# Matching charge and shape on a ParE-like toxin domain

The target is a ParE-like toxin domain-containing protein from Cedecea sp. NFIX57, and its binding site mixes two kinds of chemistry. Lysine and arginine side chains, which need water or a counter-charge, lie close to prolines and aromatic rings, which prefer to be covered. An antibody Fv has to accommodate both with one set of loops.

Target sequence: MPRTNVVEAVPGLTLASPAPPACLSKANRQVMAFREGAHNYCQLKDRRQKGVLKINVGPFWRLFSRNNGESWVLMTHERYDTERKKKR

Starting Fv: VH: QVQLVESGGGVVQPGRSLRLSCAASGFTFSKYAMHWVRQAPGKGLEWVAVMNAGSGSTDYVDSVKGRFTISRDNSKNTLYLQMNRLRAEDTAVYYCARFDDFVLDPDGRYYFNGIDVWGQGTTVTVSS VL: DIQMTQSPSSLSASVGDRVTITCRASQGIDDDLGWYQQKPGKAPKRLIYAASNLQSGVPSRFSGSGSGTEFTLTISSVQPEDFVTYYCLQEYSRKFTFGGGTKVEIK

Computed backbone of the complex, before any changes:
């Protein structure tokens, strides 16, 4: 039977690990809201890293960007906590 | 049936410690994030702490950080709240709550869920 | 931390009235908002999840709307059992935040 609930990531969004379809659907909506000018993000303050942004997807998932929202990676909040500490 | 039952409340003096328990039944306990929520007499609801499933990561409301510790024992289907250096302001009914993040409905749609099950509460009174 | 401003803190209504309760978030929280009812001496009970989805077993007179920062719980025709307290809850961050509550009283 054909699947009836497939969700695909919008352009510019990649996944660091598999996410439930509902999580990806919310992530898509959050990325589109960002592109439409919503202030749904938090900018990390670091004098060595500009344009590092985060958006929550529920309490346990994060969208992470290192290029001022040009592209986003969806990950668990635990992975995000590790990734945001890395220097580039 | 899904059930959460809190215990361990009582009357204690300021500065003392108390440990609350929340016995879970009717679901796979280890798969759910668990929360503590409290309510002071005549006041509103206040979130206290969370422990995620899997990773076991935690977070706390600022007023209890360093004094309260959330923990769980999956082999006993039990959530705990260790409360140290208790203050009068900690007087409240303490509720255990289950969080479910993303669910599949029978029609094949996924959606965000949230806190869906509450215990009956256990009362903590901190007074001289 | 995300602040949730719930209004009004109390209201008076007669049976059959339309009741509207609002919550405003200090930042965008998508649709990560639940509405809860609490009767005196009892644990809270969920009415609405994800801003607009009616919990199974909850009467259809209850509805929720909103996304982002503005959210509304509506009781289309309030009944005697509805004269209790209501809370919104943001579940967007790991540090959850309740609104201050709304006590619905009989006029």
């Amino acid at each position: 039977m054909p699947r009836t609930n497939v969700v695909e990531a919008v352009p510019g969004l990649t996944l660091a690990s598999p996410a439930p379809p509902a999580c990806l659907s919310k992530a898509n909506r959050q990325v589109m809201a960002f592109r439409e000018g919503a202030h749904n993000y938090c900018q990390l303050k670091d004098r060595r890293q500009k344009g590092v942004l985060k958006i929550n997807v529920g309490p346990f998932w994060r969208l992470f960007s290192r290029n001022n929202g040009e592209s986003w990676v969806l990950m668990t909040h635990e992975r995000y906590d590790t990734e945001r500490k890395k220097k580039r | 049936q899904v059930q959460l039952v809190e215990s361990g409340g009582g009357v204690v003096q300021p500065g003392r410690s108390l440990r609350l328990s929340c016995a879970a039944s009717g679901f796979t306990f280890s798969k759910y994030a668990m929360h503590w929520v409290r309510q002071a007499p005549g006041k509103g609801l206040e979130w206290v702490a969370v422990m995620n499933a899997g990773s076991g990561s935690t977070d706390y409301v600022d007023s209890v950080k360093g004094r309260f510790t959330i923990s769980r024992d999956n082999s006993k289907n039990t959530l705990y709240l260790q409360m140290n250096r208790l203050r009068a302001e900690d007087t409240a009914v303490y509720y255990c709550a289950r969080f479910d993040d993303f669910v599949l409905d029978p029609d094949g749609r996924y959606y965000f869920n949230g806190i869906d099950v509450w215990g009956q509460g256990t009362t903590v009174t901190v007074s001289s | 931390d995300i602040q949730m401003t719930q209004s009004p803190s109390s209201l008076s209504a007669s049976v059959g009235d339309r009741v509207t309760i609002t919550c405003r978030a200090s930042q965008g929280i998508d649709d990560d908002l639940g509405w809860y009812q609490q009767k005196p001496g009892k644990a809270p009970k969920r009415l609405i999840y994800a801003a607009s989805n009616l919990q199974s077993g909850v009467p259809s007179r209850f509805s929720g709307s909103g996304s982002g920062t503005e959210f509304t719980l509506t009781i289309s025709s309030v009944q005697p059992e509805d004269f209790v307290t209501y809370y919104c809850l943001q579940e967007y961050s790991r540090k959850f935040t309740f609104g201050g509550g709304t006590k619905v009283e009989i006029k």

All structures and outcomes here are a model's predictions, not laboratory measurements. Numbering runs sequentially along each chain and follows no antibody scheme. Antibody residues are labelled heavy or light, and all others belong to the target. Each mutant is built from and compared with the parent sequence, the best design up to that point.

At the start, heavy CDR-H3 lies across target P21, A22, C23, K26, P59 and F60, while CDR-H2 reaches H77 and E78. Aspartates in light CDR-L1 face target K26 and R29, and CDR-L3 meets N56, P59, F60 and H77.

## 1. Heavy F99Y and heavy Y110F

If the binder takes on heavy F99Y and Y110F, its engagement with the target will likely be severely impaired. In the parent, heavy F99 rests against target P59 and F60, and heavy Y110 covers P21 and A22. One ring gains a hydroxyl and the other loses one. The mutant cannot be placed reliably on the target, so neither change can be singled out. The parent stays.

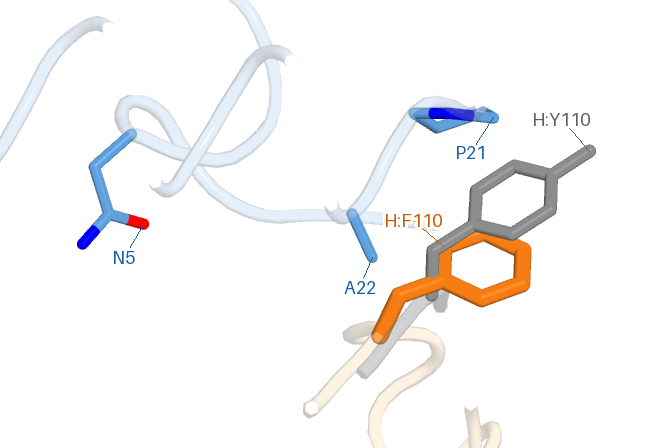
Heavy Y110F near target N5, P21 and A22, with the old side chain gray, the new one orange and target residues blue. Throughout, dashed lines are the polar contacts of just the one model drawn; the text goes by what most predictions agree on, which may be fewer bonds.

## 2. Heavy F102I and light F96G

The predicted binding verdict for heavy F102I with light F96G is much worse. Heavy F102 lies against target A22, C23 and K26, and light F96 against P59. Removing both rings plausibly takes away too much nonpolar surface, although the modelled complex is too uncertain to show it. Neither mutation is kept.

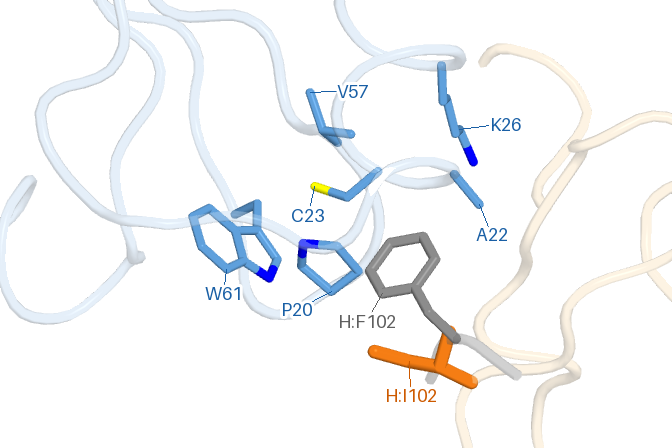
Heavy F102I among target P20, A22, C23, K26, V57 and W61.

## 3. Heavy F99M and heavy Y111W

Introducing heavy F99M and Y111W is expected to lower binding. Methionine keeps the contacts with target P59 and F60. Where heavy Y111 only grazed A22, tryptophan spreads over A22, C23, K26, V57 and W61. However, the antibody moves: heavy F102 loses C23, and heavy Y110 loses P21 and A22. The larger ring seems to compete with its neighbours for the same surface, and the parent is retained.

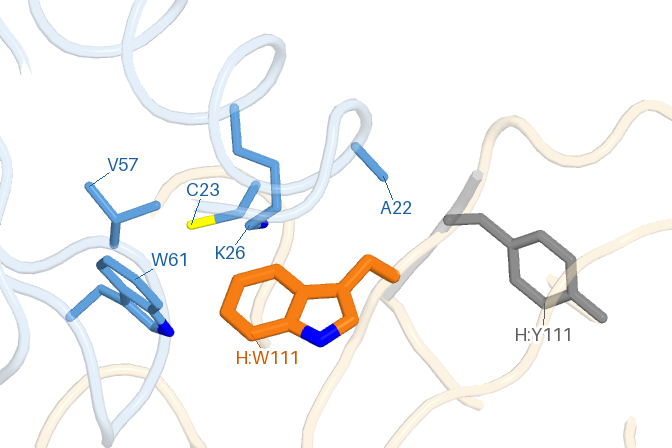
Heavy Y111W beside target A22, C23, K26, V57 and W61.

## 4. Heavy G108T and light Y92M

With heavy G108T and light Y92M in place, predicted binding is far weaker than for the parent sequence. Heavy G108 just brushes target N5, while light Y92 leans on N56 and hydrogen bonds with it. Threonine may restrict a loop shape that glycine allows, and methionine offers N56 no side-chain hydrogen bond. No dependable structure emerges to test either idea, and both mutations are dropped.

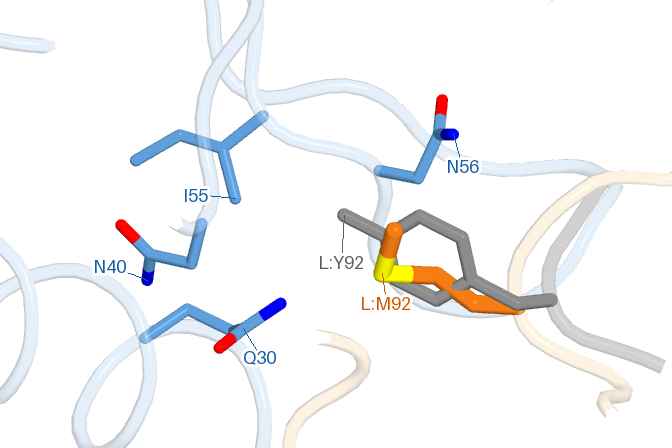
Light Y92M near target Q30, N40, I55 and N56.

## 5. Heavy Y110F and light R94K

If the binder takes on heavy Y110F and light R94K, its engagement will likely be greatly impaired. Light R94 lies along target P59, F60 and H77, despite the nearby positive charge of R62. Lysine keeps the charge but lacks the flat guanidinium group that stacks well on rings. The model again finds no convincing placement. Heavy Y110F has now appeared in two such mutants, which casts suspicion on it without isolating it. The parent stands.

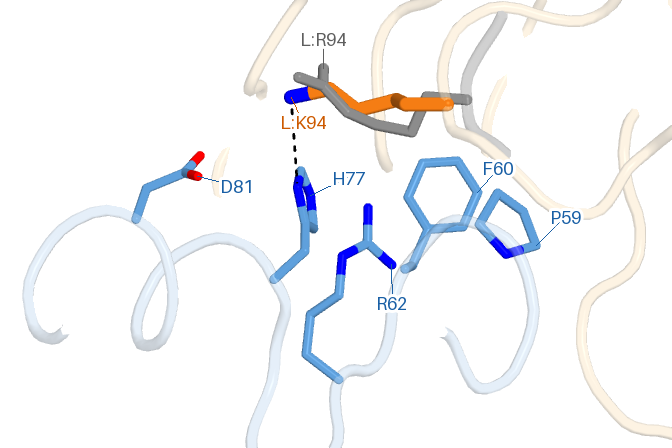
Light R94K near target P59, F60, R62, H77 and D81.

## 6. Heavy Y111T and light F96V

For heavy Y111T with light F96V, the computed binding verdict is worse. Heavy Y111 loses its marginal touch on target A22, and valine at light 96 no longer reaches P59. Heavy F102 picks up V57, apparently too little to compensate for the smaller side chains. The parent is unchanged.

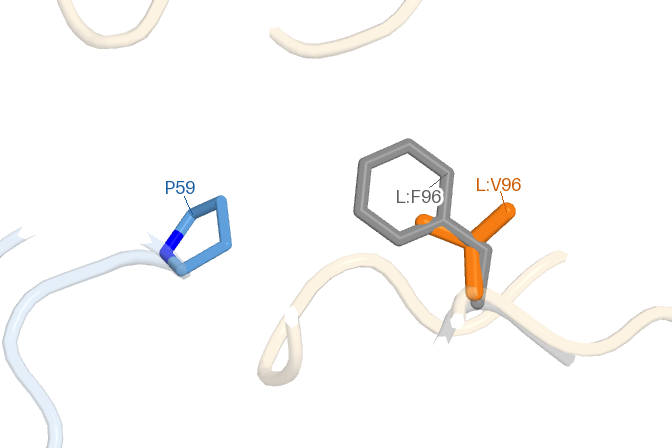
Light F96V opposite target P59.

## 7. Heavy D101G and light Y92N

Introducing heavy D101G and light Y92N is predicted to raise binding. Heavy D101 only skimmed target F60, and glycine has no lasting contact. Light N92 replaces the tyrosine's packing and backbone-mediated bonds with a hydrogen bond to N56.

The antibody settles differently. Light G28 forms a backbone-to-backbone hydrogen bond with target H39, and light D32 presses against K26. Contacts from heavy S57 to H77, heavy Y110 to P21 and light R94 to F60 disappear. Removing a charge beside a nonpolar ring may help, as may the smaller polar residue at N56, but the credit cannot be divided. This mutant becomes the parent.

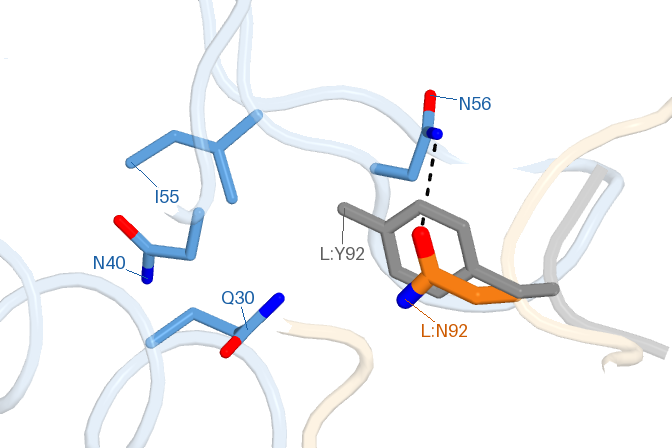
Light Y92N near target Q30, N40, I55 and N56.

## 8. Heavy D100L

With heavy D100L in place, modelled binding is stronger than for the parent sequence. Neither side chain makes a persistent target contact, so the effect appears indirect. Heavy F102 gains contact with target K26 and W61. Light R94 returns to F60 and is no longer close to R62, while light D32 loses its packing against K26 but keeps the salt bridge. Leucine may favor a CDR-H3 shape that seats heavy F102 better. The mutation is carried forward.

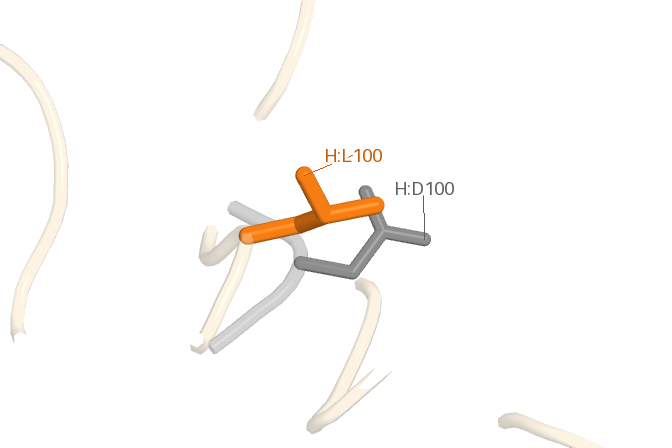
Heavy D100L, with no target residue close enough to be drawn.

## 9. Light D30L and light R94Y

If the binder takes on light D30L and R94Y, its engagement will likely be badly impaired. Light D30 forms salt bridges with target K26 and R29, which leucine cannot do. Light R94 lies against F60 and hydrogen bonds to H77. Disturbing both ends of the site may be the cause, but the mutant's position is too uncertain to inspect. The parent remains.

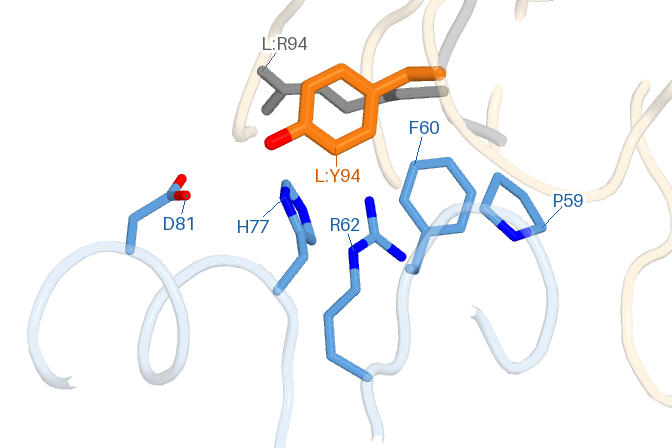
Light R94Y near target P59, F60, R62, H77 and D81.

## 10. Light D32E and light F96L

Predicted binding is worsened by light D32E with F96L. Glutamate keeps the salt bridge to target K26, adds packing against it and hydrogen bonds to the G58 backbone. Leucine loses P59, as valine did. Light R94 now touches P59 but also approaches the like charge of R62. The missing ring is a plausible cause, although the pairing leaves this unproven. Both mutations are set aside.

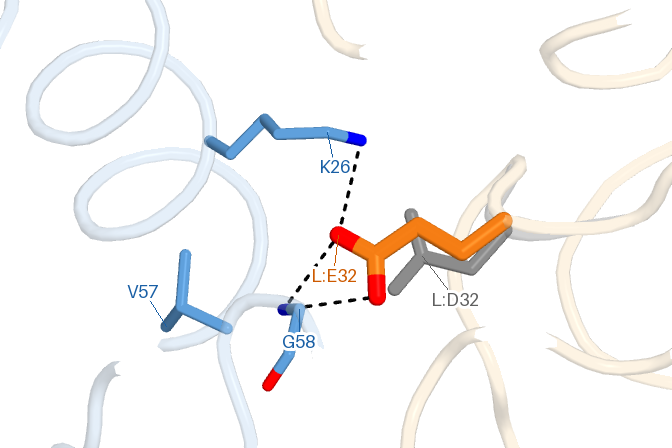
Light D32E beside target K26, V57 and G58.

## 11. Heavy S55G and light D32M

Introducing heavy S55G and light D32M is expected to leave binding about the same. Heavy S55 and S57 both lose their hydrogen bonds to target E78. Methionine trades the K26 salt bridge for nonpolar contact with K26 and V57. Elsewhere, light D31 loses R29 and heavy F112 loses P59, while heavy S57 gains F60, light Q27 gains H39, and the light N92 backbone bonds to N56. Gains and losses seem to balance, and the parent is kept.

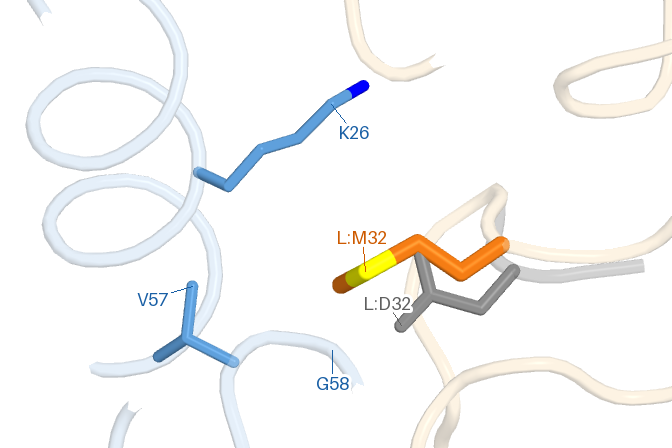
Light D32M beside target K26, V57 and G58.

## 12. Heavy L104A and heavy F112M

With heavy L104A and F112M in place, predicted binding is stronger than for the parent sequence. Heavy 104 has no stable target contact before or after, and methionine at heavy 112 touches the same K26, G58 and P59 as phenylalanine. A flexible side chain might fit this surface more comfortably, but the contacts do not explain the gain. Both mutations enter the parent.

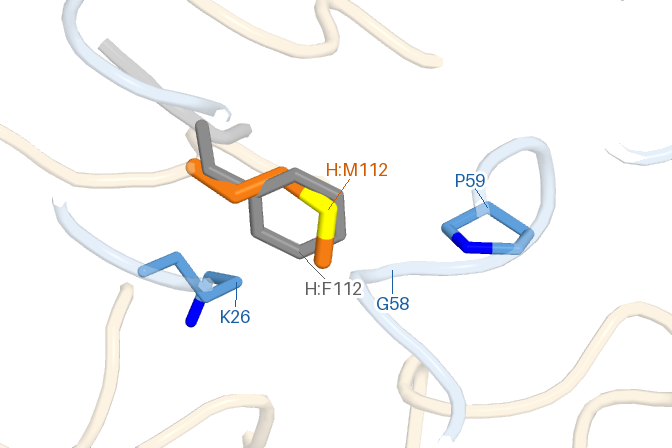
Heavy F112M against target K26, G58 and P59.

## 13. Heavy N52W and heavy F102G

If the binder takes on heavy N52W and F102G, its engagement will likely be sharply impaired. Tryptophan covers target P59 and F60 but gives up the asparagine's hydrogen bond to E78. Glycine abandons the whole pocket that heavy F102 filled: P20, A22, C23, K26, V57 and W61. The antibody repositions, separating heavy A33 from F60, heavy S57 from E78 and heavy Y110 from P21. Added bulk in one place apparently cannot make up for these losses, so the parent stays.

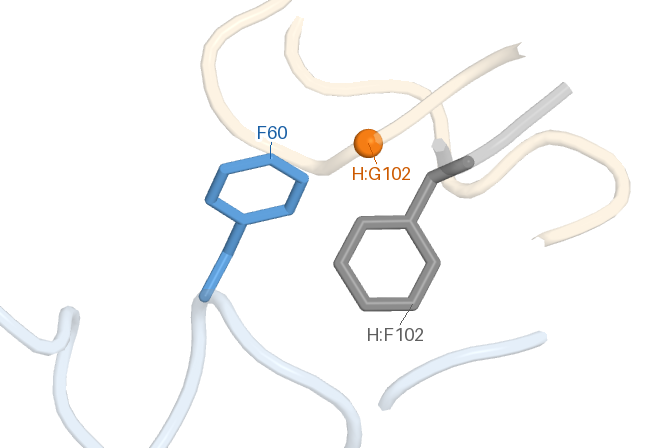
Heavy F102G with target F60, showing the old binder laid onto the new pose.

## 14. Heavy F102L and light R94D

The modelled binding verdict for heavy F102L with light R94D is much worse. Leucine retains target A22, C23 and K26 but misses P20, V57 and W61. Aspartate turns the repulsion with R62 into a salt bridge, yet gives up F60 and H77. Light N92 gains a backbone bond to G58, while heavy M112 loses G58 and P59. The lost packing seems to outweigh the better charge match, and neither mutation is adopted.

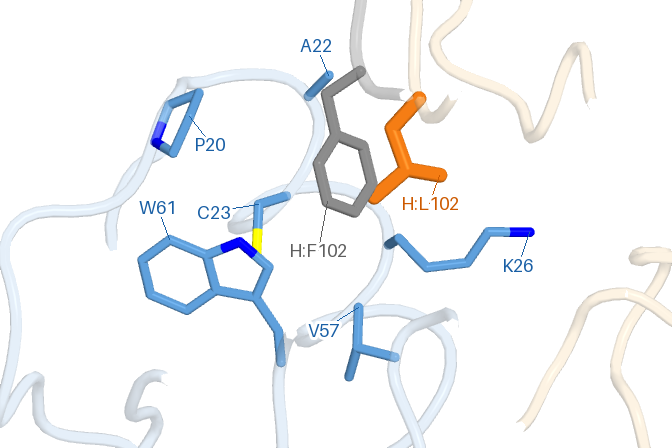
Heavy F102L among target P20, A22, C23, K26, V57 and W61.

## 15. Light D30G and light E91K

Introducing light D30G and E91K is predicted to lower binding steeply. Glycine removes the carboxylate that pairs with target K26 and R29. Lysine reverses the charge at light 91, which sits at the edge of G58 and P59. Both make the light chain less negative opposite a basic surface, a likely problem, though no trustworthy complex is available to confirm it. The parent holds.

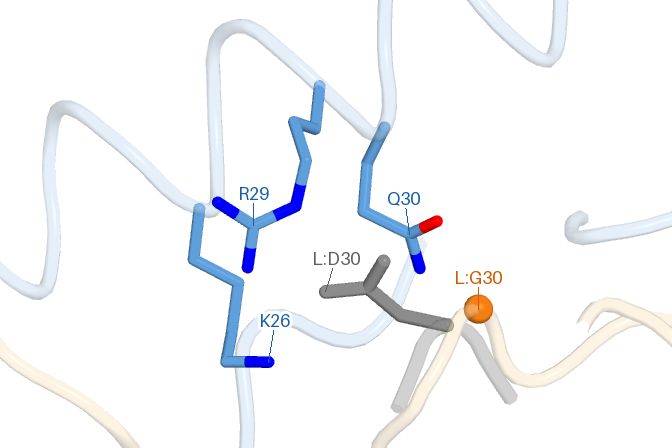
Light D30G near target K26, R29 and Q30, with the mutant laid onto the earlier design's pose.

## 16. Heavy F102Y

With heavy F102Y in place, computed binding is weaker than for the parent sequence. Tyrosine keeps target P20, A22, C23 and K26 and hydrogen bonds to the backbone of V57 and G58, but loses the packing against V57 and W61. Those bonds probably fail to repay the lost nonpolar contact and the cost of taking a hydroxyl out of water. Phenylalanine stays.

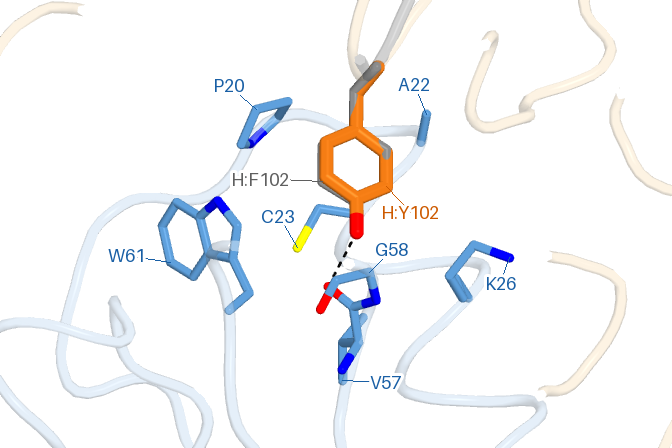
Heavy F102Y among target P20, A22, C23, K26, V57, G58 and W61.

## What this target wants

The best design is mutant 12, which carries heavy D100L, D101G, L104A and F112M with light Y92N. It is predicted to bind far better than the starting Fv, with a confidently modelled interface.

Final Fv: VH: QVQLVESGGGVVQPGRSLRLSCAASGFTFSKYAMHWVRQAPGKGLEWVAVMNAGSGSTDYVDSVKGRFTISRDNSKNTLYLQMNRLRAEDTAVYYCARFLGFVADPDGRYYMNGIDVWGQGTTVTVSS VL: DIQMTQSPSSLSASVGDRVTITCRASQGIDDDLGWYQQKPGKAPKRLIYAASNLQSGVPSRFSGSGSGTEFTLTISSVQPEDFVTYYCLQENSRKFTFGGGTKVEIK

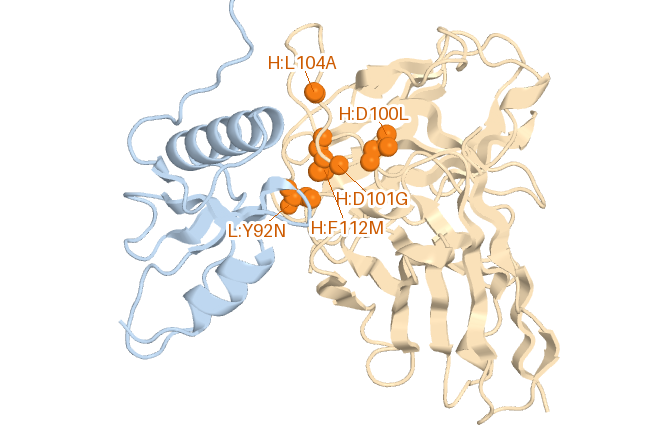
The final complex, with the target pale blue, the binder pale orange and side chains that differ from the start as orange spheres.

The predictions favor a nonpolar core. Phenylalanine at heavy 102 fills the pocket running from target P20 to W61, and does better there than tyrosine. Heavy F99 and light F96 cover P59, heavy Y110 covers P21 and A22, and heavy M112 spans K26, G58 and P59. Leucine is preferred to aspartate at heavy 100, even without direct contact.

Around this core, the favored design sets light D30, D31 and D32 against target K26, with the first two also reaching R29. It places light N92 at N56, light R94 along F60 and H77, and heavy N52, S55 and S57 at E78. Heavy 55 and light 32 tolerate change, at least together.

The predictions discourage shrinking heavy F102 or light F96, replacing light D30 or R94, and crowding the pocket from heavy 111, although these changes were tried only in pairs. They favor keeping the core well seated over adding a hydrogen bond or salt bridge at its expense.